# Mutating a nanobody against an Apple domain protein

The target is an Apple domain-containing protein from Gammaproteobacteria.

Target sequence, possibly a single domain of the protein: MFKLNSLIALFAFSIFAVEADTLNFEMKEDISLSGKIATVKTSSKYKSVAGCAALCESKNSCAAFVLNTKAGSCSILKTVTKESTKKGSTSGIKS

Starting nanobody, numbered sequentially along the chain: QVQLVESGGRLVQTGGSLRLSCAASGDISRIRENGWFRQAPGKEREFVAAITVSSGTPYYADSVAGRFTISRDNAKNTVALQMNSLKPEDTAIYYCAAFVRDYGGILRLYWGQGTQVTVSS

Backbone model:
Amino acid sequence: MFKLNSLIALFAFSIFAVEADTLNFEMKEDISLSGKIATVKTSSKYKSVAGCAALCESKNSCAAFVLNTKAGSCSILKTVTKESTKKGSTSGIKS
Amino acid sequence: QVQLVESGGRLVQTGGSLRLSCAASGDISRIRENGWFRQAPGKEREFVAAITVSSGTPYYADSVAGRFTISRDNAKNTVALQMNSLKPEDTAIYYCAAFVRDYGGILRLYWGQGTQVTVSS
Repeated sequence: MFKLNSLIALFAFSIFAVEADTLNFEMKEDISLSGKIATVKTSSKYKSVAGCAALCESKNSCAAFVLNTKAGSCSILKTVTKESTKKGSTSGIKS
Repeated sequence: QVQLVESGGRLVQTGGSLRLSCAASGDISRIRENGWFRQAPGKEREFVAAITVSSGTPYYADSVAGRFTISRDNAKNTVALQMNSLKPEDTAIYYCAAFVRDYGGILRLYWGQGTQVTVSS
């Protein structure tokens, strides 16, 4: 999928009818991230972890996302330069 | 460690309705959000809807807002997508998703196998 880099060796591909992808973000609760911001989104779908993480995953240049639940915003970062405590923020760093 | 099984995909006419269901099993206590994504032929998989497990708050892509409703039955660990006013552009394989924060702090995304929805004109 994606590029068949699955950690599990692909043998007898019929077995992978039940395949799952793993999206690798290091999640940090109550942490915000500083760095170069590519975009900030506030529409409904981006107020969720699912939407914010998916947006970051869709962009090769995304290094991390910051979901600020108080502001209702998903920030897509090209770089991460600092972490800081911020209650109500959920961050994910591409790993 | 999370298994997801979708059901309910079929052929329907434009303007019709369809309900998809997804059963979750395995290590489900750390699911943070459930979601639905879809993939049309030749396109990338796209976000459709999500629901936060702890609050029940739903989120939708603009293209489906007002037509689709995501819901979760916490007792049965099932997630549903009610799809109304279906259009040919809703034709896709629909995937159930679970966003899990594992004990190491890593966000893991688990997918079901998908269920085909086809909307005829």

Every structure and outcome here is a computational prediction, with no binding measured.

## The target's strand and helix

Q: What does Leu107Asn do in the nanobody's CDR3?

A: Leu107 lies against the target's Phe25 and Met27 and shares a backbone hydrogen bond with Phe25. The mutation is predicted to be strongly deleterious, leaving no reliable placement for the nanobody. Asparagine is close to leucine in size, but its polar amide probably suits these greasy neighbors poorly.

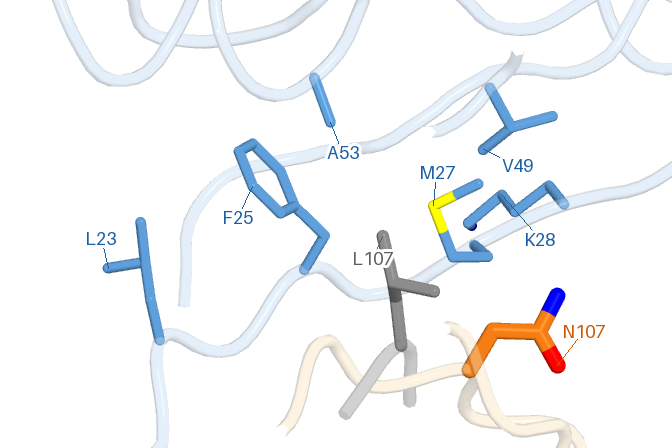
Leu107Asn near the target's Phe25 and Met27, with the old side chain in gray, the new one in orange and target residues in blue. Dashes in these pictures mark polar contacts in a single prediction; a bond that most other predictions lack is treated as absent in the text.

Q: How does Glu33Leu fare in CDR1?

A: Glu33 touches the target's Ser48 and Val49 and hydrogen bonds to the backbone of Val49 and Ala50, in a helix. The mutant comes out far behind in the prediction, and its position on the target is uncertain. Leucine has no side-chain oxygens, so it likely leaves those backbone groups without a partner.

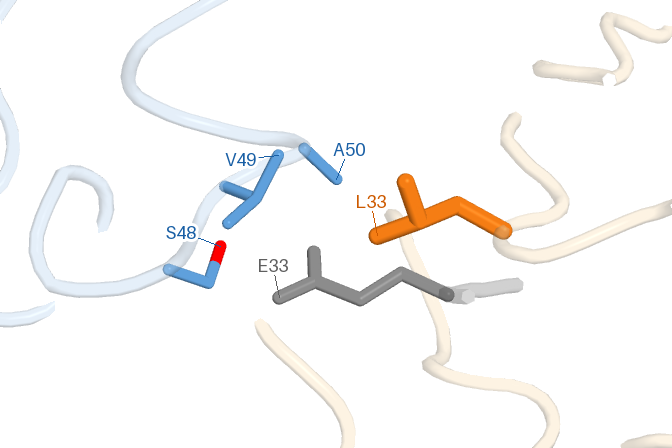
Glu33Leu beside the target's Ser48, Val49 and Ala50.

## CDR2 and the stretch from Ser44 to Ser48

Q: What happens with Tyr59Gln?

A: Tyr59, in CDR2, rests on the target's Ser44, Lys47 and Ser48. The calculation heavily disfavors the mutant and settles on no dependable complex. Glutamine can hydrogen bond, but it may miss the broad, flat surface of the ring.

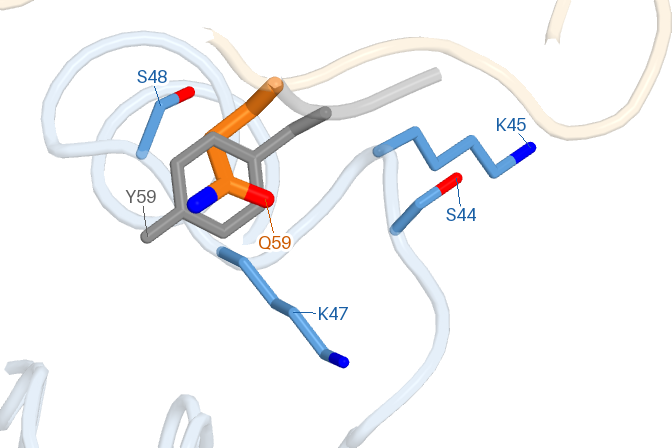
Tyr59Gln with the target's Ser44, Lys47 and Ser48.

Q: And Tyr59Thr?

A: This replaces the same ring, and its contacts with three target residues, with a small branched alcohol. It underperforms badly in silico, with no clear binding mode. Threonine keeps a hydroxyl, though probably too near the backbone to reach what tyrosine reaches.

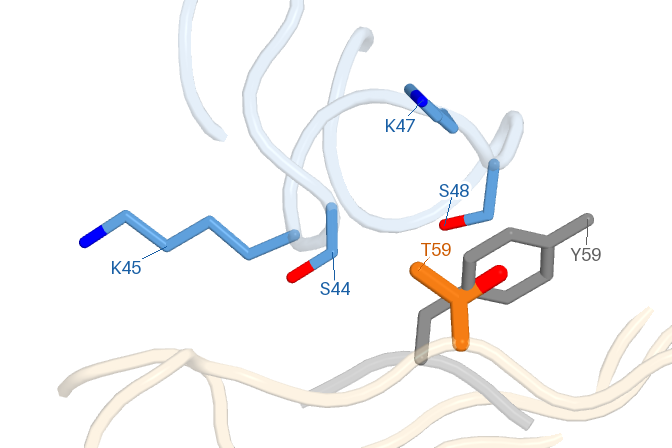
Tyr59Thr facing the target's Ser44, Lys47 and Ser48.

## Around the target's Val49 and Met27

Q: What is the effect of Glu33Asn?

A: The parent, still the starting nanobody, uses Glu33 to hydrogen bond to the target's backbone at Val49 and Ala50. The mutation is expected to hurt a great deal, and the complex becomes doubtful. Asparagine is polar but shorter and uncharged, which suggests that glutamate's reach or charge matters.

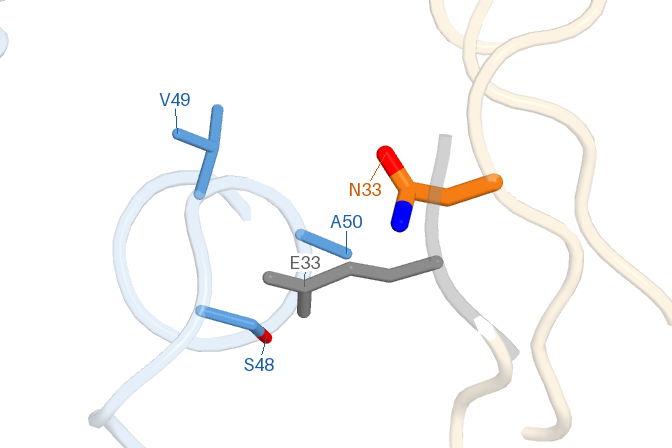
Glu33Asn next to the target's Ser48, Val49 and Ala50.

Q: How does the prediction treat Leu107Lys?

A: Here a long, charged side chain replaces the leucine that touches the target's Phe25 and Met27. The mutant falls far behind the parent, with no trustworthy docking. Lysine has a hydrocarbon stem, but its charged tip is presumably costly in a nonpolar site.

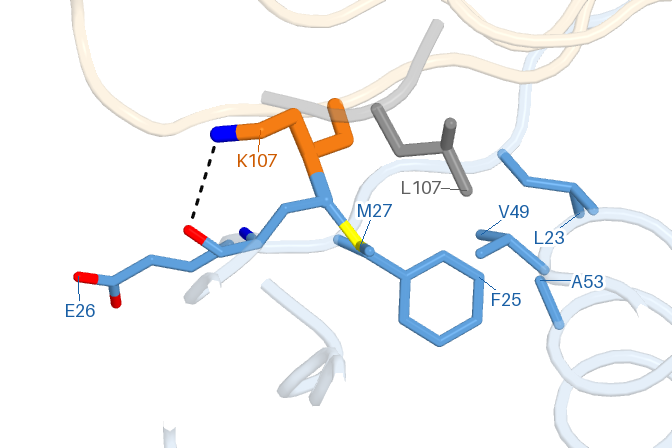
Leu107Lys among the target's Leu23, Phe25, Met27 and Val49.

Q: What about Arg101Phe?

A: Arg101, in CDR3, leans on the target's Met27. The mutation is predicted to be deleterious. Phe101 still touches Met27, so the contacts do not explain the result, though a rigid ring may fit less comfortably than a flexible chain.

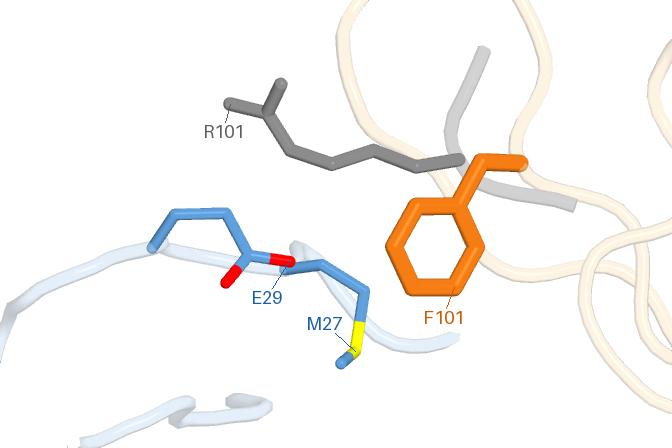
Arg101Phe near the target's Met27 and Glu29.

## Back to CDR2

Q: What does Tyr59Asn change?

A: A short amide replaces the tyrosine lying across the target's Ser44, Lys47 and Ser48. The calculation strongly disfavors it and cannot place the nanobody with confidence. As with glutamine, hydrogen bonding ability seems a poor substitute for the ring.

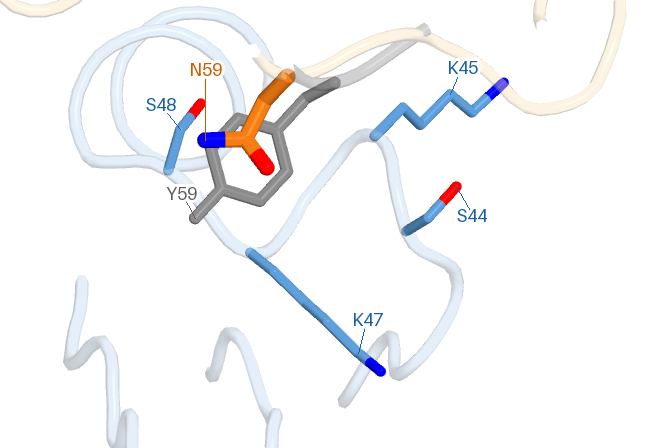
Tyr59Asn alongside the target's Ser44, Lys47 and Ser48.

Q: Where does Tyr59Ser land?

A: This trims the side chain covering those same target residues to little more than a hydroxyl. It comes out far behind in the prediction, without a well-defined complex. Serine likely leaves most of tyrosine's space empty.

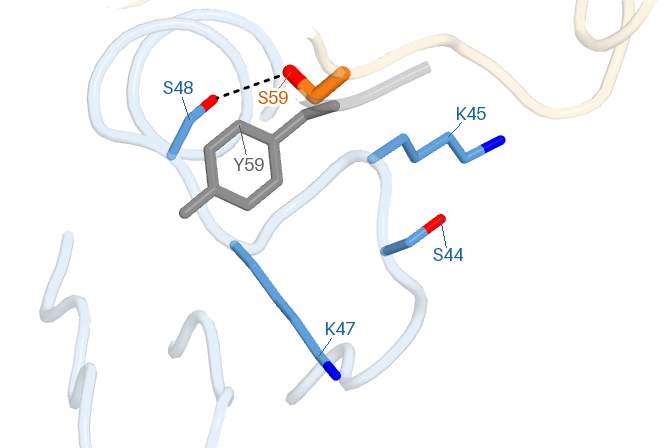
Tyr59Ser opposite the target's Ser44, Lys47 and Ser48.

Q: And Tyr59Val?

A: Valine offers a purely nonpolar side chain where tyrosine meets the target's Ser44, Lys47 and Ser48. It is predicted to be highly deleterious, and the binding geometry is again unresolved. Polar and nonpolar replacements fare alike, pointing to tyrosine's size and shape as the likely requirement.

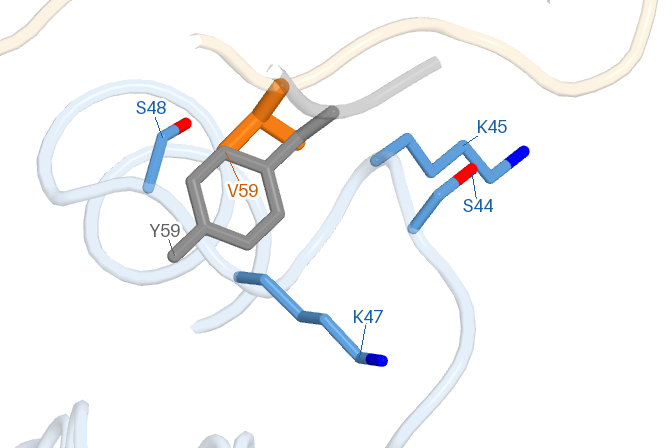
Tyr59Val by the target's Ser44, Lys47 and Ser48.

## CDR3 near the target's Leu23, Asn24 and Ala50

Q: What follows from Arg108Met?

A: Arg108, in CDR3, hydrogen bonds to Asn24 in a target loop. The mutant underperforms in silico. Met108 makes no consistent contact with the target, and the nanobody's Ile106 and Leu107 both lose their packing against the target's Phe25. The arginine's bond may help hold this part of CDR3 in place.

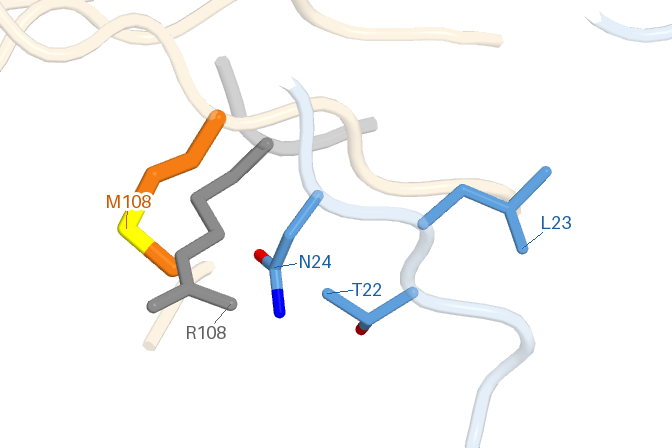
Arg108Met near the target's Thr22, Leu23 and Asn24.

Q: How does Arg108Gln compare with the parent?

A: A neutral amide replaces the arginine that bonds to the target's Asn24. This is expected to hurt severely, and no convincing complex emerges. Glutamine can donate hydrogen bonds but may lack the necessary length or charge. Why it fares worse than methionine is unclear.

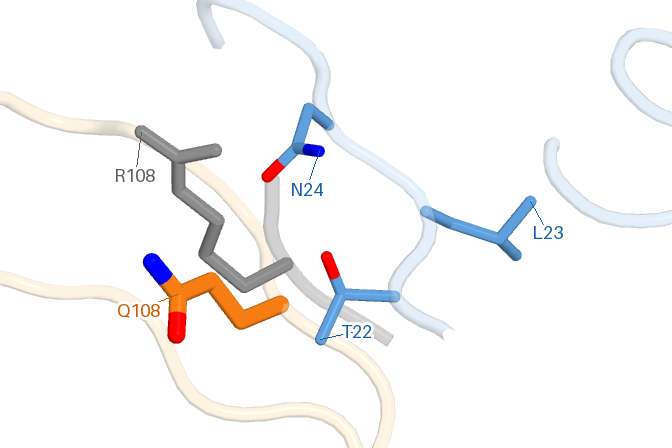
Arg108Gln beside the target's Thr22, Leu23 and Asn24.

Q: What does Phe99Met do?

A: Phe99, in CDR3, sits against Ala50 in the target's helix. The mutant is heavily disfavored by the calculation, which leaves its orientation uncertain. Methionine is also hydrophobic, so the ring's bulk and rigidity are probably what count beside the small alanine.

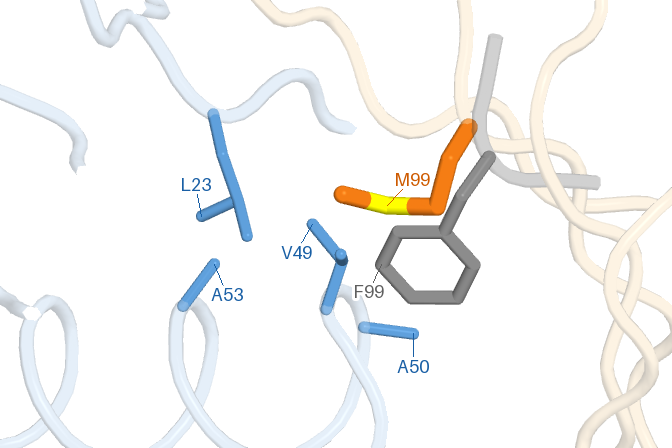
Phe99Met with the target's Leu23, Val49, Ala50 and Ala53.

Q: What happens with Leu107Thr?

A: A smaller, partly polar residue replaces the leucine lying on the target's Phe25 and Met27. The mutant trails far behind in the prediction and has no reliable placement. All three replacements here add polarity, consistent with a site that needs a hydrophobic side chain.

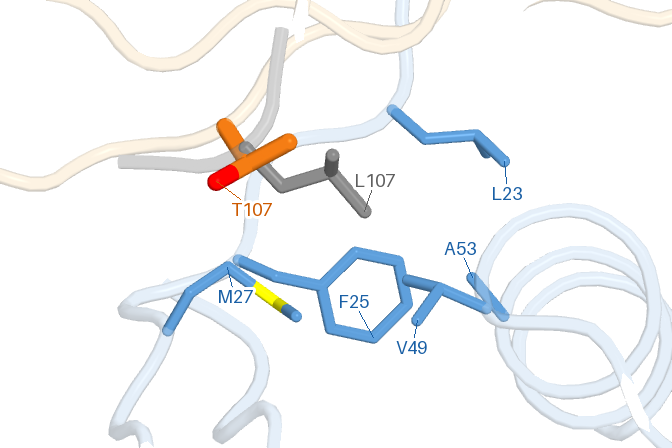
Leu107Thr near the target's Phe25, Met27 and Val49.

Q: What is the effect of Leu109Ala?

A: Leu109, in CDR3, touches Leu23 in a target loop. The mutation is predicted to be beneficial, and this mutant becomes the parent. Ala109 retains the contact with Leu23. A methyl group may be enough here and cause less crowding, although the contacts alone do not explain the gain.

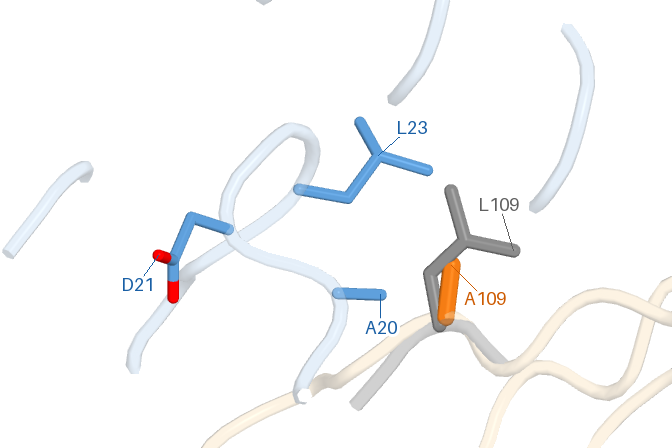
Leu109Ala beside the target's Ala20, Asp21 and Leu23.

## The target's Met27, Glu29 and helix

Q: How does Gly105Asn fare on the Leu109Ala parent?

A: Gly105, in CDR3, forms a backbone hydrogen bond with Met27 in a target strand. The mutant comes out far ahead in the prediction and is carried forward. Asn105 keeps that bond and adds one from its side chain to the Met27 backbone, plausibly securing CDR3 along the strand.

Other contacts shift too. The nanobody's Glu33 trades packing on the target's Ser48 for Ala50, its Leu107 loses a contact with the target's Val49, and its Arg32 gives up a salt bridge to the target's Glu29.

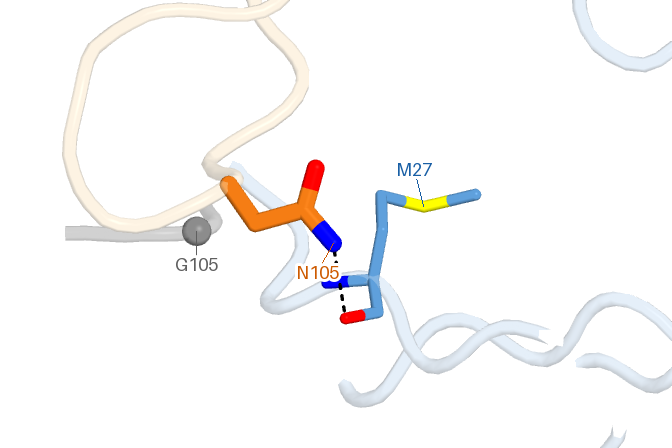
Gly105Asn next to the target's Met27.

Q: What does Arg101Leu do on top of Gly105Asn+Leu109Ala?

A: In this parent, Arg101 touches the target's Met27 and forms a salt bridge with its Glu29. The mutant outperforms in silico and becomes the new parent. Leu101 keeps the Met27 contact, and the nanobody's Arg32 regains the bridge to Glu29. The nanobody's Glu33 shifts its packing from the target's Ala50 back to Ser48, while framework residue Phe47 picks up Ala50. The nanobody also loses Asn105's side-chain hydrogen bond and Leu107's packing on the target's Phe25, so neither appears essential.

Leucine may suit methionine while leaving Glu29 to a single arginine. Phenylalanine also removes the charge yet comes out behind, so shape probably matters, though the two are tested on different parents.

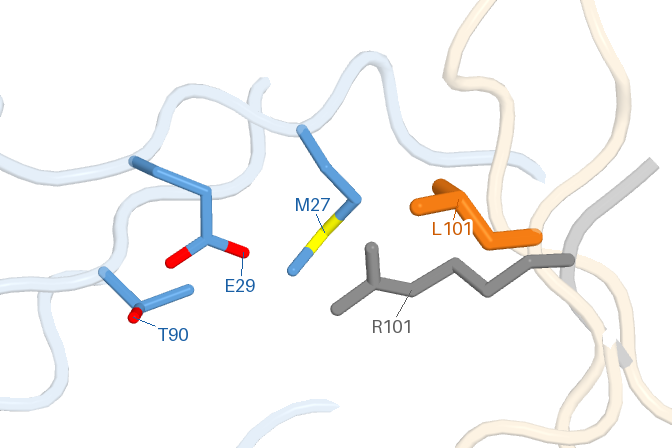
Arg101Leu with the target's Met27, Glu29 and Thr90.

Q: What about Glu33Met on the Arg101Leu+Gly105Asn+Leu109Ala parent?

A: Glu33 still touches the target's Ser48 and Val49 and hydrogen bonds to the backbone of Val49 and Ala50. The mutation is predicted to be strongly deleterious and is not kept. Met33 only rests against Ala50, without those bonds.

Nearby, the nanobody's Phe47, Tyr59 and Tyr60 lose contacts with the target's Ala50, Ser44 and Lys45, respectively, while its Asp62 gains hydrogen bonds to Ser44. Methionine has comparable length, so the carboxylate is likely what is missed.

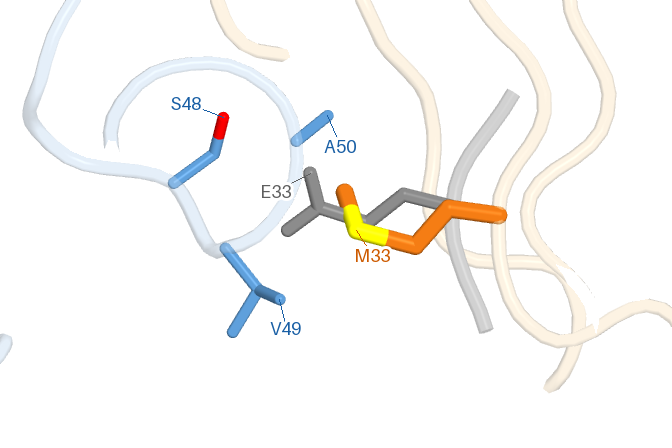
Glu33Met facing the target's Ser48, Val49 and Ala50.

## The whole interface

The best design is Arg101Leu+Gly105Asn+Leu109Ala, which comes out far ahead of the starting nanobody and has a confidently predicted interface.

Final sequence: QVQLVESGGRLVQTGGSLRLSCAASGDISRIRENGWFRQAPGKEREFVAAITVSSGTPYYADSVAGRFTISRDNAKNTVALQMNSLKPEDTAIYYCAAFVLDYGNILRAYWGQGTQVTVSS

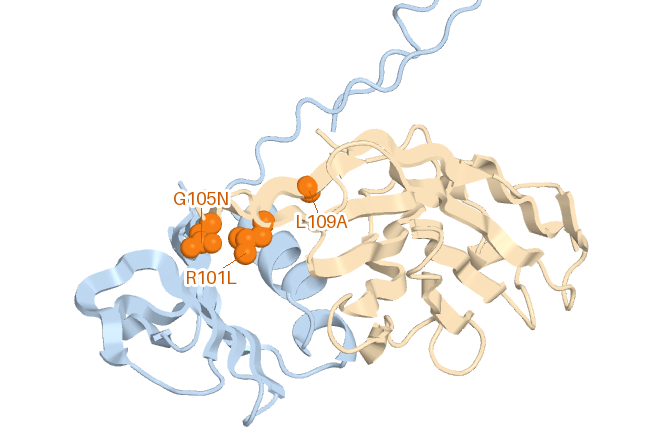
The final complex, with the target in pale blue, the nanobody in pale orange and side chains that differ from the start as orange spheres.

So what does this target want from a binder? Along its strand, the predictions favor backbone pairing, with the nanobody's residues 105 and 107 bonding to the target's Met27 and Phe25. They favor leucine at 107, against the target's Leu23 and Met27, and compact CDR3 side chains nearby: leucine at 101, asparagine at 105 and alanine at 109. Arginine at 108 beats both alternatives tried, although it makes no steady target contact in the final design.

On the helical side, they favor glutamate at 33 to bond to the target's backbone at Val49 and Ala50, tyrosine at 59 across the target's Ser44, Lys47 and Ser48, and phenylalanine at 99 against its Ala50 and Leu23. The nanobody's Arg32, Phe37, Phe47, Tyr60 and Ile106 also make contacts, but their importance is untested.

The changes the predictions disfavor most are adding polarity at 107, removing the carboxylate at 33, putting glutamine at 108, and swapping the rings at 59 or 99 for smaller side chains.